Client: The target is a bacterial helix-turn-helix conjugative transposon-like domain-containing protein.

Target sequence: MDKETAKKILEIMLTADGGCEFCVRELYLKFIKEFPEYAYLARKMYREEFNQELIIEELAKNHKRSRSCQ

Starting antibody Fv: VH: EVQLVESGGDLVKPGGSLKLSCAASGFTFSRGIMSWVRQTPDKRLEWVATILQSGLVTYYPDTVKGRFTISRDNAKNTLYLQMSSLKSEDTAMYYCTRDMRVNGYRHYSFAYWGQGTSVTVSS VL: NIMMTQSPSSLAVSAGEKVTMNCKSSQSLLSSSSGKNFLAWYQQKPGQSPKLLIYWASTRESGVPDRFTGSGSGTDFTLTISSVQTEDLAVYYCHQSLYIDTHTFGGGTKLEIK

Predicted complex (target, then binder):
């Protein structure tokens, strides 16, 4: 999969469930698991969309986040 | 202040082509989902095209699919609409629009509108 | 394809009166995951571009007066103006945006002030 296709997929994922950050985060973490070579791109696009860093499990253990899109 | 300024509207004959532009300012253009919406002479509003942030993903209704191409140049803060095979029913005021994010959601409504540019397709 | 039907097509009222107009969609606009209705209302005054009044069925856009109230869920939505002002002379449109790849507007309701 080339970078342009990866970017297209990640951009479409930003529209999931009305662009809900929690829903997009879950999709992006699954994407990174399957395509770790594009983790940098996923983190960049997440930061640009939400003005937040994509939370990694280690940081999430020390920081409570909302788990609902509502 | 968000500003959207459309240009390039003209009188064209059926079968002709025309390219519209929309100059954007007052926001980070590359983070906006941009659309074209037109208003026909009978005052009905019709969505024409949407383009996602990078320009790689576009959407069109069947009425213009294959004839119209939405594009963007994020370095120039400019949105485009290339129209071809124009028909009399394409006669309208064409508006450039942008969405907005609120409390972690995009509402996908057209939060900002330009003043419009007029396209007339007539023999 | 989601069809949007507005009623009435026009109405005329005196300043200070309450106005109610309706918008009906051919399918539910409620996202079960977000809990939001993807329904918006726009005001277009003569000679002007449309202006967003209400999104998510009932949330007022910044700067919109409190006399404008959106309500409803699913397929049936209402815009209410509690005390009409002379500057409210406009055509009002509803719009669905449930899916990113389709947008539909209602035919509009023209409000005239006697």
């Amino acid at each position: 999969m080339d970078k342009e296709t990866a970017k297209k997929i990640l951009e479409i994922m930003l529209t999931a469930d009305g662009g809900c950050e929690f829903c997009v985060r879950e999709l992006y973490l699954k994407f990174i698991k399957e395509f770790p070579e594009y983790a940098y791109l996923a983190r960049k696009m997440y930061r640009e969309e939400f003005n937040q860093e994509l939370i990694i499990e280690e940081l999430a253990k020390n920081h409570k986040r909302s788990r609902s899109c509502q | 202040e968000v500003q959207l300024v459309e240009s390039g509207g003209d009188l064209v004959k059926p079968g002709g082509s025309l390219k519209l532009s929309c100059a954007a300012s007052g926001f980070t253009f590359s983070r906006g989902i941009m659309s074209w919406v037109r208003q026909t002479p009978d005052k009905r509003l019709e969505w024409v095209a949407t383009i996602l942030q990078s320009g790689l993903v576009t959407y069109y209704p069947d009425t213009v699919k294959g004839r119209f191409t939405i594009s963007r140049d994020n370095a120039k803060n400019t949105l485009y609409l290339q129209m071809s095979s124009l028909k009399s029913e394409d006669t309208a005021m064409y508006y450039c629009t942008r969405d907005m994010r609120v409390n972690g959601y995009r509402h996908y409504s057209f939060a900002y509108w330009g003043q419009g540019t007029s396209v007339t397709v007539s023999s | 394809n989601i069809m949007m039907t507005q009623s009435p097509s026009s109405l005329a009222v005196s300043a200070g009166e309450k106005v109610t107009m309706n918008c009906k969609s051919s399918q539910s606009l409620l996202s079960s995951s977000s809990g939001k209705n993807f329904l918006a209302w726009y005001q277009q005054k003569p000679g002007q571009s449309p202006k967003l009044l209400i999104y998510w069925a009932s949330t007022r856009e910044s700067g919109v007066p409190d006399r404008f109230t959106g309500s409803g869920s699913g397929t049936d939505f209402t815009l209410t103006i509690s005390s009409v002002q002379t500057e409210d002379l406009a055509v009002y449109y509803c719009h669905q945006s449930l899916y990113i790849d389709t947008h539909t507007f209602g035919g509009g309701t023209k409000l005239e002030i006697k």

Consultant: Every structure and outcome here reflects how a prediction model sees the interface, and none is a laboratory measurement.

Client: Numbering is sequential along each chain, with H: for heavy, L: for light and no prefix for the target. What happens with H:L52K and H:Y108K?

Consultant: H:Leu52 rests against Glu11 and Thr15, while H:Tyr108 covers Thr15 and Gly18 and hydrogen-bonds to the Gly19 backbone. By the model, this mutant is far less likely to bind. It has no reliable placement, perhaps because lysines fit poorly against the uncharged surface around Thr15.

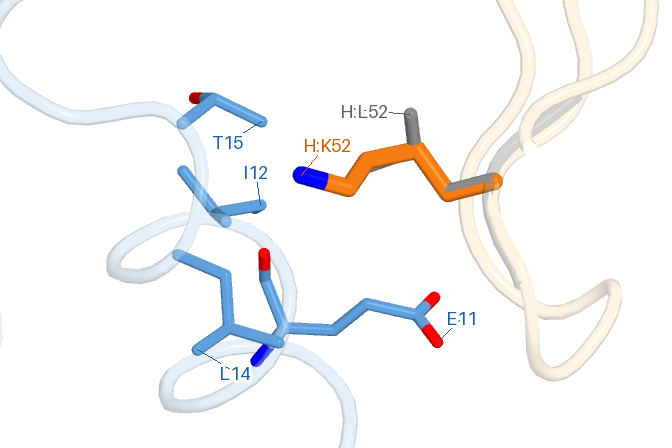
H:L52K is overlaid on the earlier pose near Glu11, Ile12, Leu14 and Thr15, with the old side chain gray, the new one orange and target residues blue. Only one of the repeated predictions is pictured each time, with dashes for its possible hydrogen bonds; only those that persist from model to model count as bonds in the text.

Client: What about H:Y59T with L:F38Q?

Consultant: H:Tyr59 grazes Ile12, and L:Phe38 lies against Gly18. Predicted binding becomes less likely, so the start remains the working design. The mutant's position is uncertain, but losing a flat ring over glycine's exposed backbone may contribute.

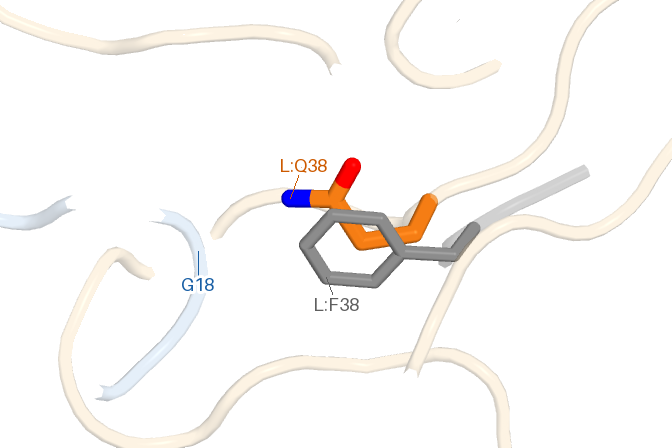
L:F38Q is shown beside Gly18.

Client: And H:Q53F with H:A111G?

Consultant: H:Gln53 hydrogen-bonds to Glu49, and H:Ala111 has no consistent contact. The model finds this mutant more likely to bind, and it becomes the working design. H:Phe53 leans on Glu11 and Leu14, while H:Gly111 stays out of contact. Elsewhere, H:Arg31 gains a salt bridge to Glu49, and L:Ser34 hydrogen-bonds to Asp17 as L:Ser33 loses its packing there. Covering the hydrophobic Leu14 plausibly helps, though the two mutations cannot be separated.

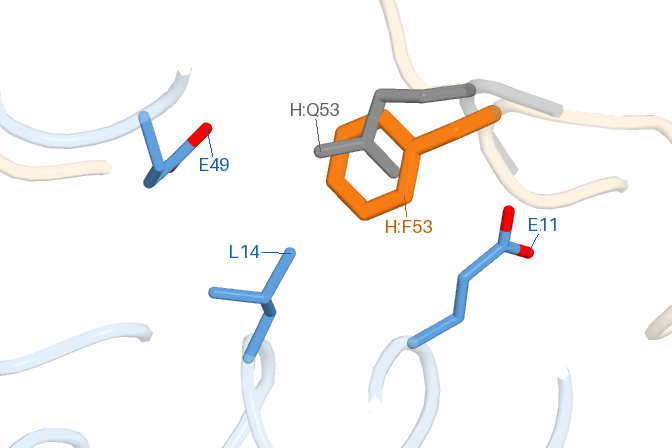
H:Q53F appears with Glu11, Leu14 and Glu49.

Client: How do H:F53I and H:R106G fare?

Consultant: They replace the ring on Glu11 and Leu14 and an arginine salt-bridged to Glu49. Binding is much less likely in the prediction. No dependable arrangement emerges, and either the lost charge pair or isoleucine's branched shape could be responsible.

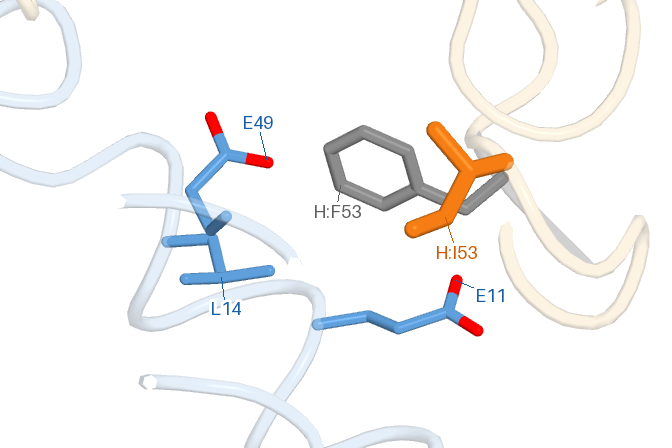
H:F53I is drawn with Glu11, Leu14 and Glu49.

Client: What of H:S54W plus H:Y105R?

Consultant: H:Ser54 hydrogen-bonds to Glu11 through both backbone and side chain, and H:Tyr105 touches Cys20. This pair is far less likely to bind, by the model. Its contacts cannot be trusted, but tryptophan lacks serine's hydroxyl and may crowd Glu11. The arginine could also contribute.

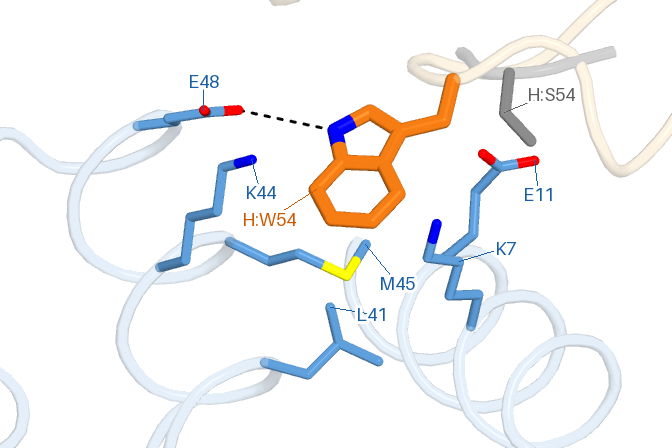
H:S54W is shown among Lys7, Glu11, Leu41, Lys44, Met45 and Glu48.

Client: What does H:M100G do alone?

Consultant: H:Met100, in CDR-H3, makes no lasting contact with the target. The mutant is predicted to be more likely to bind and is carried forward. The glycine makes no contact either. H:Phe53 gains Thr15, while H:Tyr105 leaves Cys20 and L:Ser34 loses its hydrogen bonds to Asp17. These contacts don't explain the gain, though glycine may let the loop settle differently.

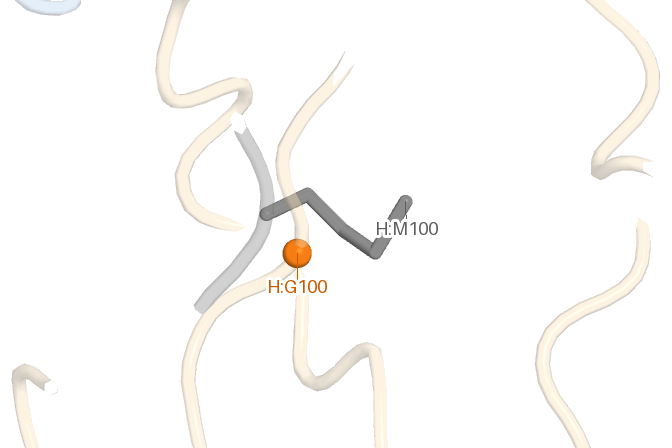
H:M100G is shown with no target residue near enough to draw.

Client: And H:Y108T together with L:S31G?

Consultant: H:Tyr108 now lies across Thr15, Gly18 and Gly19, and L:Ser31 brushes Asp17. The model makes binding more likely, so both mutations join the working design. H:Thr108 keeps only Gly18, and L:Gly31 still brushes Asp17. The backbones of L:Ser33 and L:Ser34 gain hydrogen bonds to Asp17, and H:Tyr105 reaches Phe50. Meanwhile, L:Ser33 loses its side-chain bond to Asp17 and H:Phe53 leaves Thr15. Either mutation might help CDR-L1 fit around the aspartate.

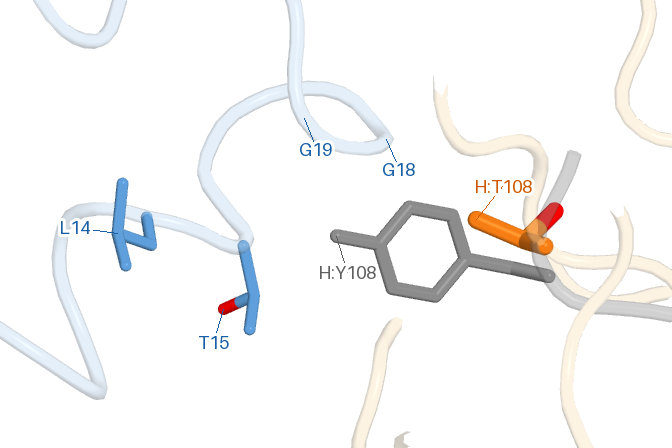
H:Y108T appears with Leu14, Thr15, Gly18 and Gly19.

Client: How about L:S32I?

Consultant: L:Ser32 only skims Asp17. The mutant is about as likely to bind, by the model, and is not kept. Isoleucine makes the same glancing contact, suggesting that this side chain contributes little.

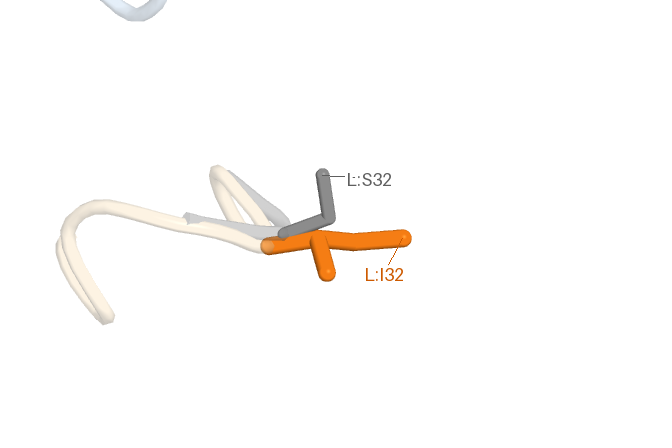
L:S32I is shown with no target residue within drawing range.

Client: What follows from H:S54T and L:S34K?

Consultant: H:Ser54 holds Glu11 by hydrogen bonds, while L:Ser34 does the same for Asp17 and touches Cys69. Modelled binding becomes far less likely. No convincing complex forms. Threonine keeps a hydroxyl and lysine complements an acid, so the trouble may be extra bulk at either site.

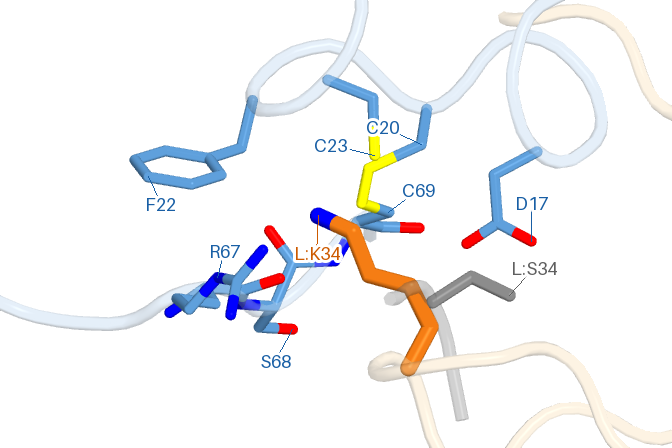
L:S34K is overlaid on the earlier pose near Asp17, Cys20, Phe22, Cys23, Arg67, Ser68 and Cys69.

Client: And H:F53Q with H:L56Y?

Consultant: H:Phe53 covers Glu11 and Leu14, and H:Leu56 nestles against Glu4, Lys7 and Lys8. The model rates this mutant much less likely to bind. The restored glutamine only grazes Glu11, Leu14 and Glu49. The tyrosine keeps Glu4 and Lys7 but misses Lys8, and H:Arg31 loses its packing against Glu48. A looser fit along the target's helix is a plausible cause.

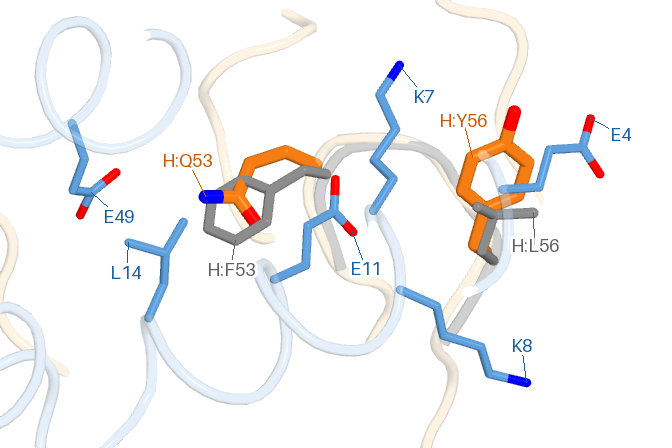
H:L56Y and H:F53Q are drawn with Glu4, Lys7, Lys8, Glu11, Leu14 and Glu49.

Client: What about H:R106Y and L:S33A?

Consultant: H:Arg106 forms a salt bridge with Glu49, and L:Ser33 sits against Asp17, bonding to it through the binder's backbone. This mutant is far less likely to bind, according to the model. L:Ala33 preserves those contacts, whereas H:Tyr106 moves to Gly18 and Gly19. That points toward the lost arginine, even though H:Arg101 picks up a salt bridge to Glu49.

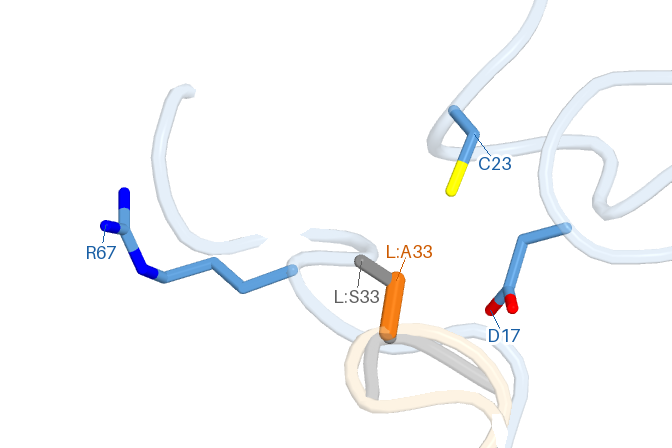
L:S33A appears with Asp17, Cys23 and Arg67.

Client: How does H:F53Q fare when paired with H:T108G?

Consultant: The phenylalanine meets Glu11 and Leu14, and the threonine meets Gly18. Binding is predicted to be much less likely. H:Gln53 again makes only faint contacts, and H:Gly108 has none that persist. Contacts gained between H:Leu52 and Ile12, H:Arg101 and Glu49, and H:Tyr105 and Glu21 apparently cannot compensate. Every mutant that removes H:Phe53 suffers, which suggests the ring matters, although none changes it alone.

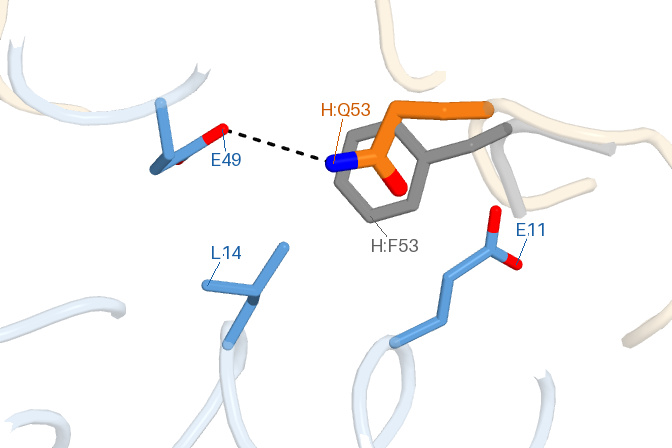
H:F53Q is shown with Glu11, Leu14 and Glu49.

Client: And H:L56D plus L:G31D?

Consultant: H:Leu56 lies along Glu4, Lys7 and Lys8, and L:Gly31 is at the edge of Asp17. By the model, the pair is far less likely to bind. Its placement is unresolved, but the new carboxylates could be repelled by Glu4 and Asp17, and aspartate lacks leucine's nonpolar surface.

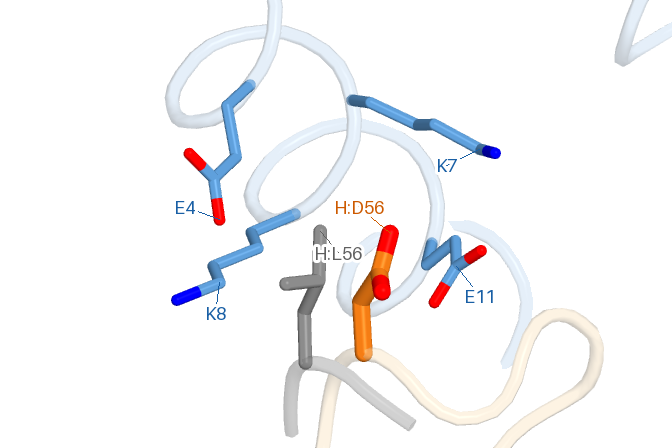
H:L56D is drawn with Glu4, Lys7, Lys8 and Glu11.

Client: What does L:F38I do by itself?

Consultant: L:Phe38 rests on Asp17 and Gly18. The mutation leaves the design much less likely to bind in the model. Isoleucine holds neither contact, although H:Leu52 gains Ile12. Hydrophobicity alone seems insufficient here, and the ring's reach and flat face probably matter.

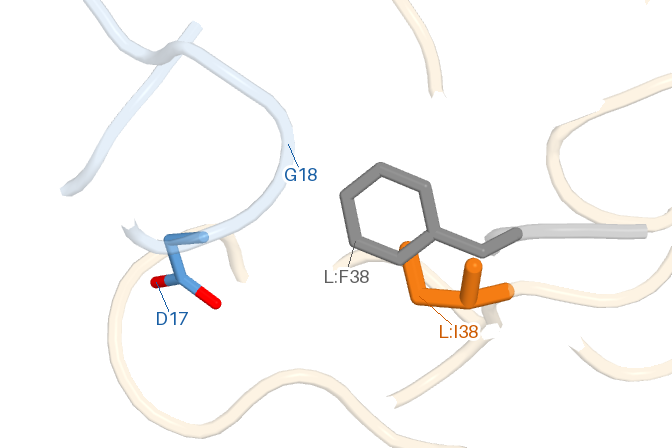
L:F38I appears beside Asp17 and Gly18.

Client: And H:L56E?

Consultant: It replaces the leucine against Glu4, Lys7 and Lys8. The model judges binding less likely. Glutamate retains just a light touch on Lys8. Although lysines might seem to invite an acid, this site appears to prefer nonpolar contact with their hydrocarbon stems.

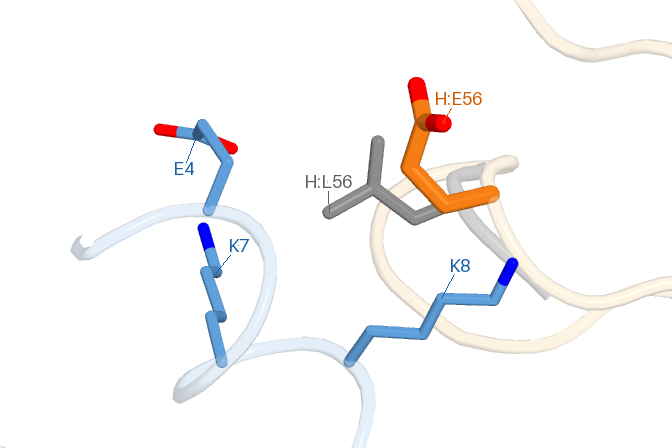
H:L56E is shown with Glu4, Lys7 and Lys8.

Client: Which design comes out best overall?

Consultant: The one carrying H:Q53F, H:M100G, H:Y108T, H:A111G and L:S31G. By the model, it is far more likely to bind than the start, with moderate confidence in its interface.

Final sequence: VH: EVQLVESGGDLVKPGGSLKLSCAASGFTFSRGIMSWVRQTPDKRLEWVATILFSGLVTYYPDTVKGRFTISRDNAKNTLYLQMSSLKSEDTAMYYCTRDGRVNGYRHTSFGYWGQGTSVTVSS VL: NIMMTQSPSSLAVSAGEKVTMNCKSSQSLLGSSSGKNFLAWYQQKPGQSPKLLIYWASTRESGVPDRFTGSGSGTDFTLTISSVQTEDLAVYYCHQSLYIDTHTFGGGTKLEIK

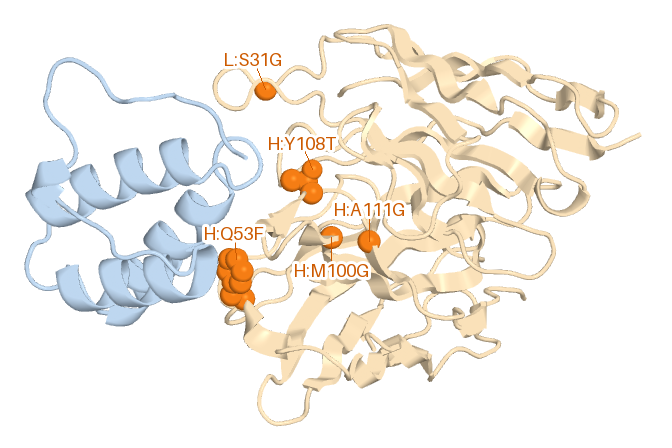
The final complex shows the target in pale blue and the binder in pale orange, with side chains that differ from the start as orange spheres.

Client: What does this target want from a binder?

Consultant: The predictions favor a largely hydrophobic CDR-H2 along the helix from Glu4 to Thr15: H:Leu52, an aromatic H:Phe53, H:Leu56 and H:Val57, with a small H:Ser54 hydrogen-bonding to Glu11. At Glu48 and Glu49 they favor arginines, H:Arg31 and H:Arg106, with H:Tyr105 against neighboring Phe50.

Around Asp17 and Gly18, they favor backbone hydrogen bonds from L:Ser33 and L:Ser34, the ring of L:Phe38 and a compact H:Thr108. Away from direct contact, H:Gly100 is preferred to methionine.

They argue against acids in place of H:Leu56 and against losing the L:Phe38 ring. More tentatively, since those mutations come in pairs, they discourage replacing H:Phe53 or H:Arg106, enlarging H:Ser54 or L:Ser34, and adding lysines near Thr15.